Designing a nanobody against a bacterial toxin

The target is a toxin from an uncultured bacterium, possibly a single domain of it.

Target sequence: MKYLDWDEKKNQKLISERGISFEEIKVAMESGKILDNFDHSNQTHYPGQKIMAVEINGYVYLVPYVEEKKKYFLKTIIPSRKATKKYLRR

The binder is a 114-residue nanobody (VHH), numbered sequentially rather than by an antibody scheme.

Starting sequence: DVQLQESGGGLVQAGGSLRLSCAASGSISSFARIGWWRQAPGKEREFVARIFNDGNIDLADSVKGRFTISIDSAENTLALQMNRLKPEDTAVYYCFAQDDDGYWGQGTQVTVSS

The predicted pose of the binder on its target:
């Protein structure tokens, strides 16, 4: 798995506003909690951007990212009830 | 929009106990996580305890063995039982819940006198 990187100012904003961090995403990815990985549906406005669906303790987070030669650059963390139902509940 | 309201704060002597409550306007069982943070004067807000959607519990090291976090699904409330309180536990305690967005309560003051 490539190295993970992110904007630390964005990380602090996510922690303060949503109580979730990129470090938590990193731990979940390293623990095999990636449920899905797909291209962003709007490639016209977000060319090359992909999305990971990551489980943390019974809830699913969508993580938009850009894949670079040596790293994944994580853009944000989107907690998603819709994805939670899709991936974890029937 | 979710509303969170804390109660149960107050003044207590060191070694004493308090029980904090947080009433939520939305179903507590549907949050990704719900918990407690605290902020002492002149310090940054710090994590205390949380319950995840799958029932797992996370506690700050400084409160392990002394604090217990729980959900009452019938009353739709989050509780924090605080035992063996120390002066260092003095802070404003905030309830926090997260679904797709994050929500903070207004805070309740806990003061532990020596």
């Amino acid at each position: 798995m490539k190295y993970l990187d992110w904007d630390e100012k964005k990380n602090q904003k996510l922690i303060s506003e949503r109580g979730i961090s990129f470090e938590e995403i990193k731990v979940a990815m390293e623990s095999g909690k990636i449920l899905d990985n797909f291209d962003h549906s709007n490639q016209t406005h977000y060319p090359g951007q992909k999305i990971m669906a990551v489980e943390i303790n019974g809830y699913v987070y969508l993580v938009p990212y850009v894949e670079e030669k040596k790293k994944y650059f994580l853009k944000t963390i989107i907690p998603s009830r819709k994805a939670t139902k899709k991936y974890l509940r029937r | 929009d979710v509303q969170l309201q804390e109660s149960g704060g107050g003044l207590v002597q060191a070694g004493g106990s308090l029980r904090l409550s947080c009433a939520a306007s939305g179903s507590i069982s549907s949050f990704a996580r719900i918990g407690w943070w605290r902020q002492a004067p002149g310090k940054e807000r710090e994590f205390v305890a949380r319950i995840f959607n799958d029932g797992n519990i996370d506690l700050a090291d400084s409160v392990k063995g002394r604090f217990t976090i729980s959900i009452d699904s019938a009353e739709n409330t989050l509780a924090l039982q605080m035992n063996r309180l120390k002066p260092e536990d003095t802070a404003v305690y905030y309830c926090f819940a997260q679904d797709d967005d994050g929500y903070w309560g207004q805070g309740t003051q806990v003061t532990v006198s020596s």

The target's site spans helical residues Ile15 to Arg18, Glu24 and Arg81, strand residues Ile56, Tyr59 and Tyr61, and loop residues Gly19, Ile20, Asn57, Gly58, Pro79 and Ser80. All structures and binding effects here are computed estimates that experiments would have to confirm. Each candidate carries swaps in the binder and is compared with the running best, initially the starting design.

1. Problem: Asn53 in CDR2 rests on target Gly58, and Gly102 in CDR3 grazes target Glu17. Would N53A + G102E bind more weakly or more strongly? Solution: Much more weakly, by prediction, with no reliable pose. Lost packing or repulsion from Glu17 could contribute, but the swaps cannot be separated.

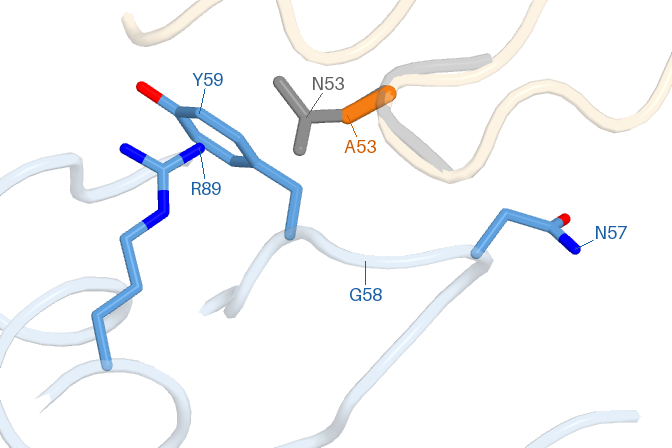
N53A overlaid on the earlier pose near target Asn57, Gly58 and Tyr59, with the old side chain gray, the new one orange and target residues blue. The close-ups each come from a single predicted structure, whose polar contacts are dashed; the text goes by what most predictions agree on, which may be fewer bonds.

2. Problem: Asn56 in CDR2 brushes target Asn57, as Gly102 does target Glu17. What happens to binding with N56L + G102K? Solution: Predicted binding falls steeply, and the pose is uncertain. Offering Glu17 an opposite charge is evidently not enough in this pair.

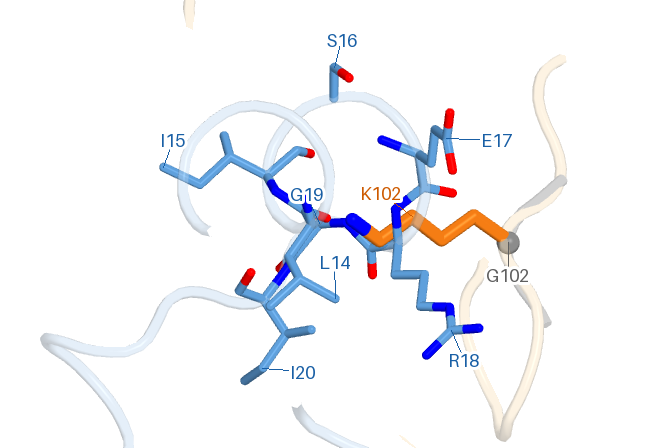
G102K overlaid on the earlier pose beside target Leu14 to Ile20.

3. Problem: Arg33 in CDR1 forms a salt bridge with target Glu24 and hydrogen-bonds to Tyr61 and the Gly19 backbone. Phe96 in CDR3 lies against target Arg18 and Gly19. Would R33I + F96Y tighten or loosen the grip? Solution: Loosen it greatly in the model, leaving no dependable pose. Isoleucine cannot make arginine's polar contacts, though the tyrosine may share the blame.

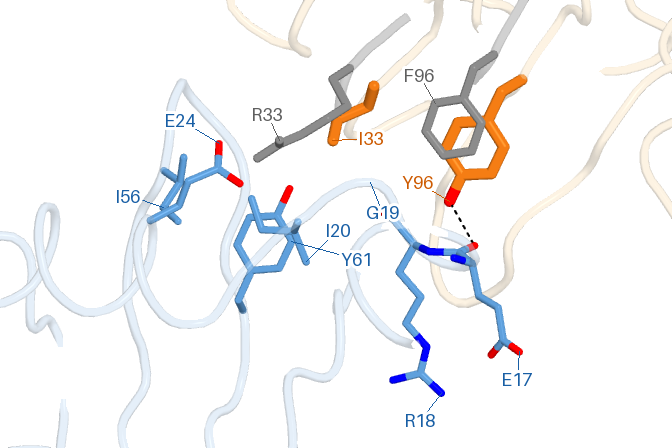
R33I + F96Y with target Arg18, Gly19, Glu24 and Tyr61.

4. Problem: Phe96 covers target Arg18 and Gly19, while Gly102 skims Glu17. Is complex formation favored or disfavored by F96V + G102A? Solution: Strongly disfavored, as computed, with no convincing pose. Valine may be too small to replace the ring.

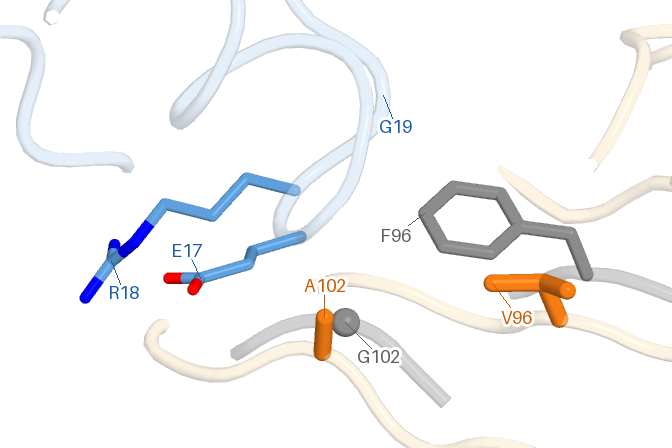
F96V + G102A near target Glu17, Arg18 and Gly19.

5. Problem: Phe52 in CDR2 leans on target Asn57, and Phe96 on target Arg18 and Gly19. Would F52L + F96W hurt binding? Solution: Yes, it is predicted to hurt badly, and no pose is trustworthy. Tryptophan may crowd the target, or leucine may replace its ring poorly.

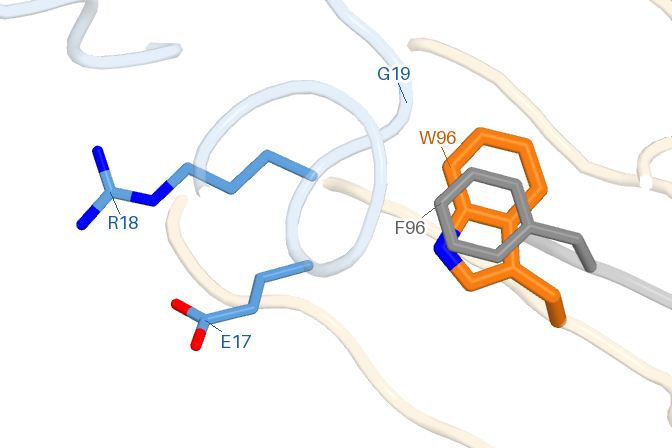
F96W beside target Glu17, Arg18 and Gly19.

6. Problem: The backbone of Ser30 in CDR1 hydrogen-bonds to target Arg81. Asp100 in CDR3 bonds to target Tyr59 and the Arg81 backbone and sits against Pro79 and Ser80. Does binding get worse or better with S30W + D100G? Solution: Far worse, the prediction says, without a settled pose. Removing the carboxylate while adding bulk near Arg81 plausibly disrupts this patch.

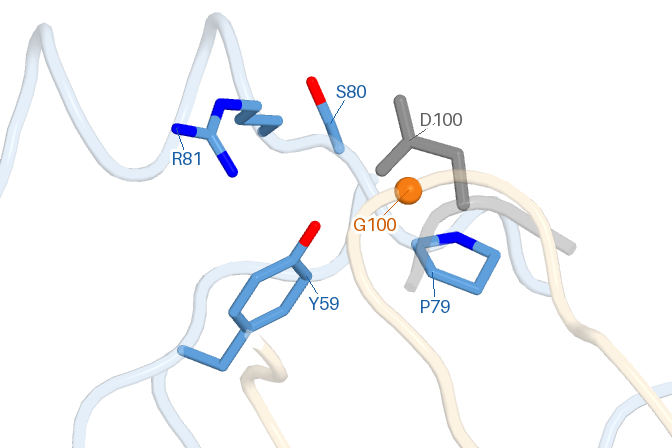
D100G with target Tyr59, Pro79, Ser80 and Arg81.

7. Problem: Asn53 touches target Gly58. Asp54, also in CDR2, packs against target Asn57 and hydrogen-bonds to it, including backbone to backbone. Would N53L + D54N bind more weakly or more strongly? Solution: More strongly, by prediction, and it becomes the running best. Leu53 lies against target Tyr59, Asn54 preserves the aspartate's contacts, and binder Asn56 gains a hydrogen bond to Asn57. Leucine on an aromatic ring is a plausible gain, although neither swap is tested alone.

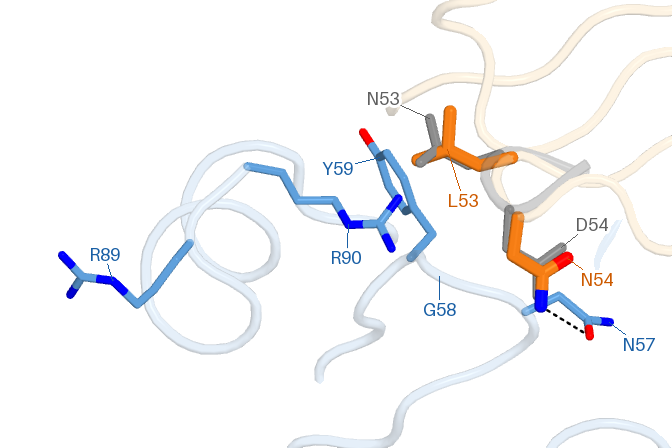
N53L + D54N beside target Asn57, Gly58 and Tyr59.

8. Problem: Asp99 in CDR3, initially salt-bridged to target Arg81, now only skirts it, Tyr59 and Pro79. What does D99I do to binding? Solution: Computed binding drops sharply. Binder Asp101 gains a salt bridge to target Arg18, but Asp100 loses its bond to Tyr59 and its packing on Pro79 and Ser80. Asp99 may help position the loop.

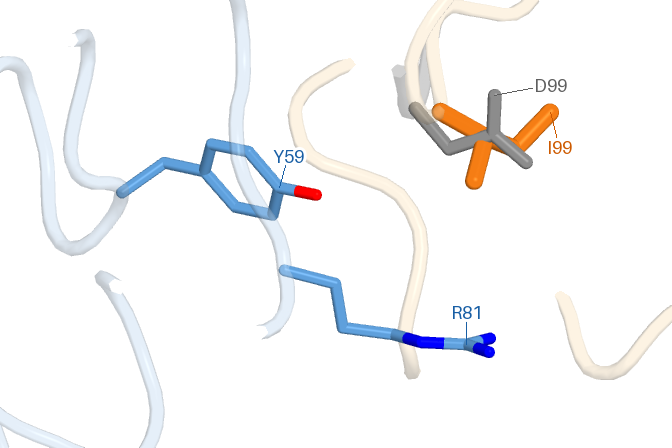
D99I near target Tyr59 and Arg81.

9. Problem: Ala32 in CDR1 sits against target Tyr59. Would A32N tighten or loosen the grip? Solution: Loosen it severely, according to the model, which finds no secure pose. A larger, polar side chain probably fits poorly against the ring.

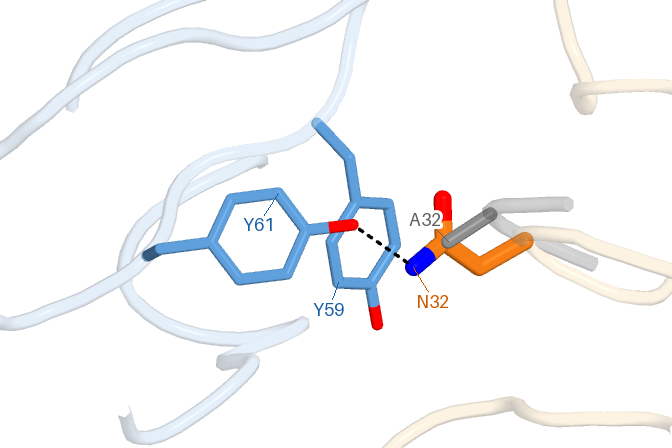
A32N with target Tyr59 and Tyr61.

10. Problem: Gln98 in CDR3 hydrogen-bonds to target Tyr61 and contacts Pro79. Is complex formation favored or disfavored by Q98L? Solution: Favored, as computed, giving a new running best. Leu98 packs against target Arg18 and Pro79. Nonpolar contact seems to outweigh both the lost hydrogen bond and binder Asp100's lost packing on Pro79 and Ser80.

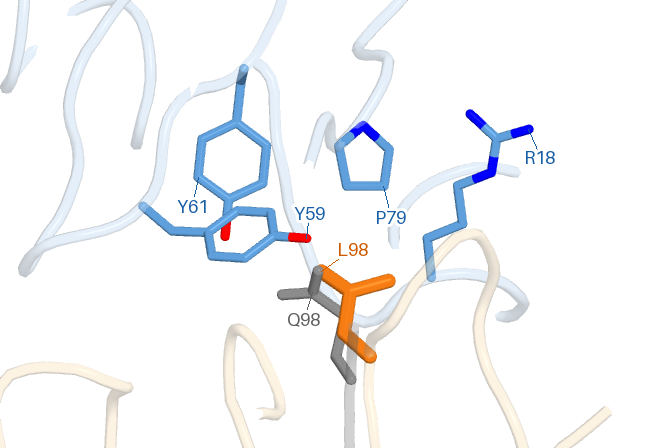
Q98L among target Arg18, Tyr59, Tyr61 and Pro79.

11. Problem: Asn56 now hydrogen-bonds to target Asn57. Would N56F hurt binding? Solution: No real effect is predicted, so the running best stays. Phe56 rests on Asn57, and binder Asp99 gains a bond to target Tyr59, perhaps offsetting the one lost.

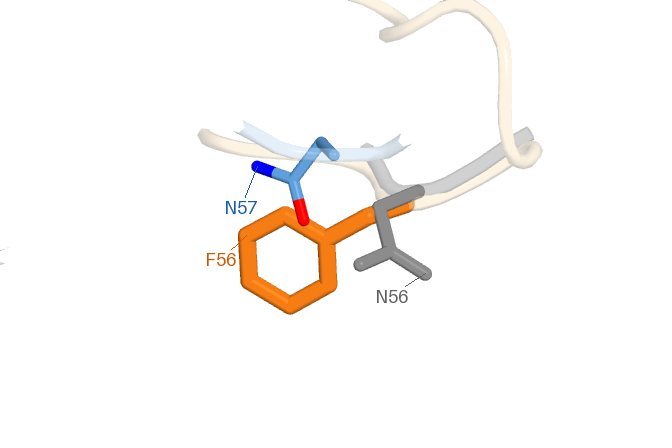
N56F beside target Asn57.

12. Problem: Phe52 contacts target Asn57, and Phe96 contacts target Arg18 and Gly19. Does binding get worse or better with F52L + F96Y? Solution: Much worse, in the model. Leu52 still meets Asn57, but Tyr96 keeps only Gly19. New contacts from binder Asp99 to Tyr59 and Trp104 to Glu17 do not compensate. The added hydroxyl may displace the ring, though leucine's share is unknown.

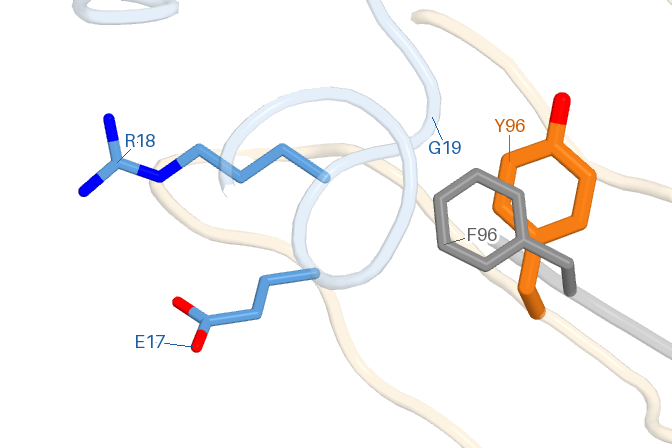
F96Y near target Glu17, Arg18 and Gly19.

13. Problem: Leu53 lies on target Tyr59, and Gly102 grazes target Glu17 and Arg18. Would L53H + G102H bind more weakly or more strongly? Solution: Probably neither; the predictions are roughly equal and the running best stays. His53 packs against Gly58 and Tyr59, and His102 against Glu17 and Arg18. Binder Arg50 and Trp104 gain bonds to the target backbone, while Asn54 loses one to Asn57, so the changes may cancel.

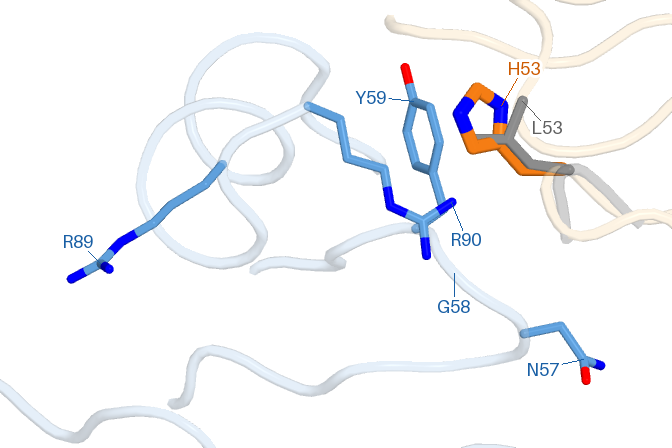
L53H beside target Asn57, Gly58 and Tyr59.

14. Problem: Arg33 bonds to the target's Gly19 backbone, packs against Ile20 and pairs with Glu24. What happens to binding with R33H? Solution: Predicted binding decreases. His33 retains only the Gly19 bond, and binder Arg50 gains one there too. Shorter and mostly uncharged, histidine apparently cannot serve Glu24 or reach Ile20.

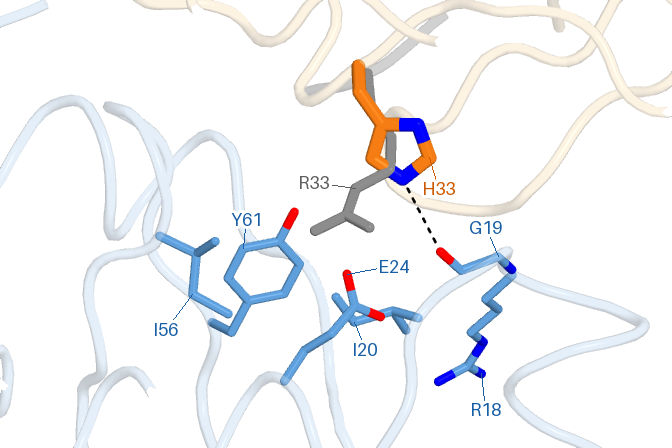
R33H with target Gly19, Ile20, Glu24 and Tyr61.

15. Problem: Ser30 bonds through its backbone to target Arg81, and Gly102 lightly touches target Glu17 and Arg18. Would S30G + G102A tighten or loosen the grip? Solution: Tighten it, by prediction, and this becomes the running best. Both positions keep their contacts, which therefore do not explain the gain. A small shift may: binder Arg45 now bonds to the target's Ser16 backbone and Asp100 packs against Ser80 and Arg81, while Leu98 leaves Arg18.

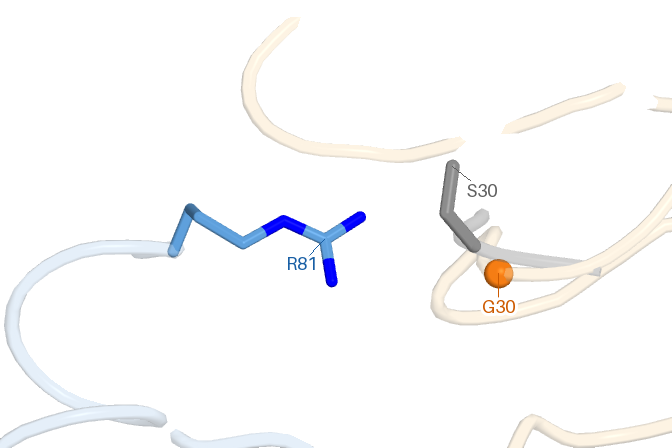
S30G next to target Arg81.

16. Problem: Arg33 engages target Gly19, Ile20, Glu24 and Tyr61, and Phe52 rests on target Asn57. Is complex formation favored or disfavored by R33K + F52M? Solution: Disfavored, as computed. Met52 keeps Asn57, and Lys33 keeps Gly19 and the salt bridge but loses Ile20 and Tyr61. Binder Asp100 also loses its Tyr59 bond and its packing. Charge alone may not replace arginine's broad, bond-rich tip, although methionine could contribute.

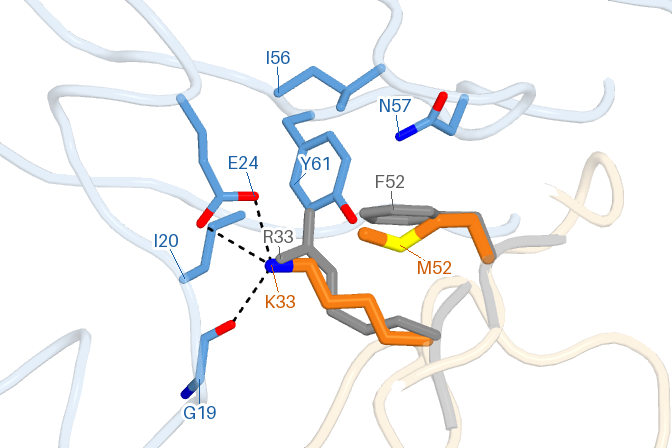
R33K + F52M with target Gly19, Ile20, Glu24, Asn57 and Tyr61.

17. Problem: Gly30 makes a backbone bond to target Arg81, and Arg50 in CDR2 brushes target Gly19 and Glu24. Would G30D + R50H hurt binding? Solution: No, little change is predicted, and the running best stays. Asp30 keeps the bond without adding a salt bridge, and His50 grazes only Gly19. Neither side chain seems central.

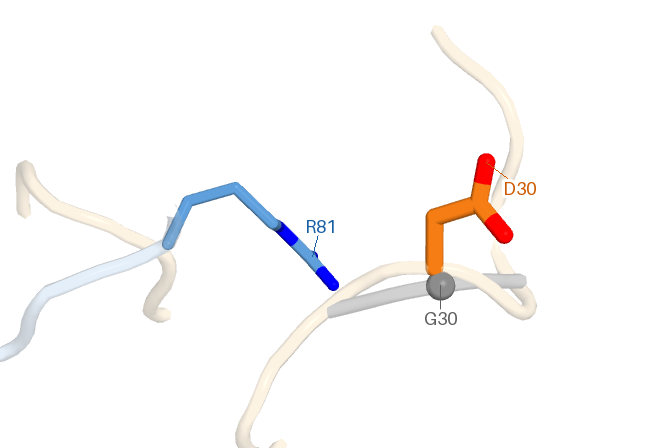
G30D next to target Arg81.

18. Problem: Leu53 packs against target Tyr59, and Leu98 against target Pro79. Does binding get worse or better with L53F + L98A? Solution: Worse, the model suggests. Phe53 reaches target Gly58, Tyr59 and Arg90, and binder Asp99 pairs with Arg81. However, Ala98 loses Pro79 and merely skims Arg18, while binder Asn54 and Asp100 each lose a hydrogen bond. Lost packing at position 98 is a plausible cause, but is not isolated.

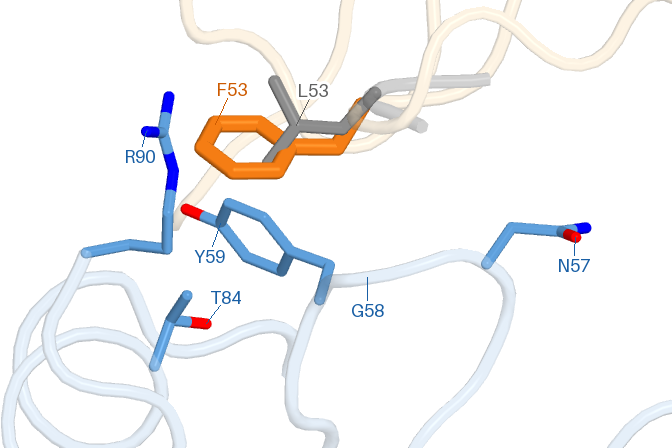
L53F with target Asn57, Gly58, Tyr59 and Arg90.

The overall best is candidate 15, carrying S30G + N53L + D54N + Q98L + G102A. It is predicted to bind far better than the start, through a confidently modelled interface.

Final sequence: DVQLQESGGGLVQAGGSLRLSCAASGSISGFARIGWWRQAPGKEREFVARIFLNGNIDLADSVKGRFTISIDSAENTLALQMNRLKPEDTAVYYCFALDDDAYWGQGTQVTVSS

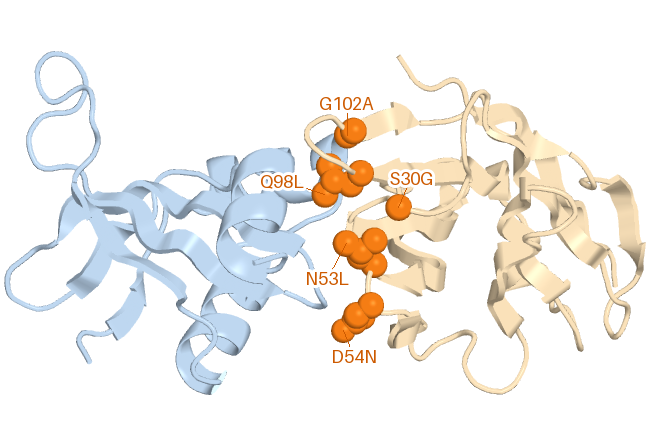
The final complex, with the target pale blue, the binder pale orange and side chains that differ from the start as orange spheres.

The predictions favor arginine at binder position 33, joining target Gly19, Ile20, Glu24 and Tyr61. Around target Tyr59 and Pro79, they favor small Ala32, nonpolar Leu53 and Leu98, hydrogen-bonding Asp100 and its neighbor Asp99. Binder Asn54 supplies hydrogen bonds to target Asn57, while framework Trp37, Arg45 and Trp104 meet the target stretch from Ile15 to Gly19. Small residues suit positions 30 and 102, although Asp30 and His102 are tolerated in pairs, and position 56 accepts asparagine or phenylalanine.

The predictions argue against replacing Arg33, putting asparagine at 32 or putting isoleucine at 99. They also favor keeping Phe52, Phe96 and Asp100 and avoiding Trp30 or a charge at 102, though that evidence comes only from paired swaps.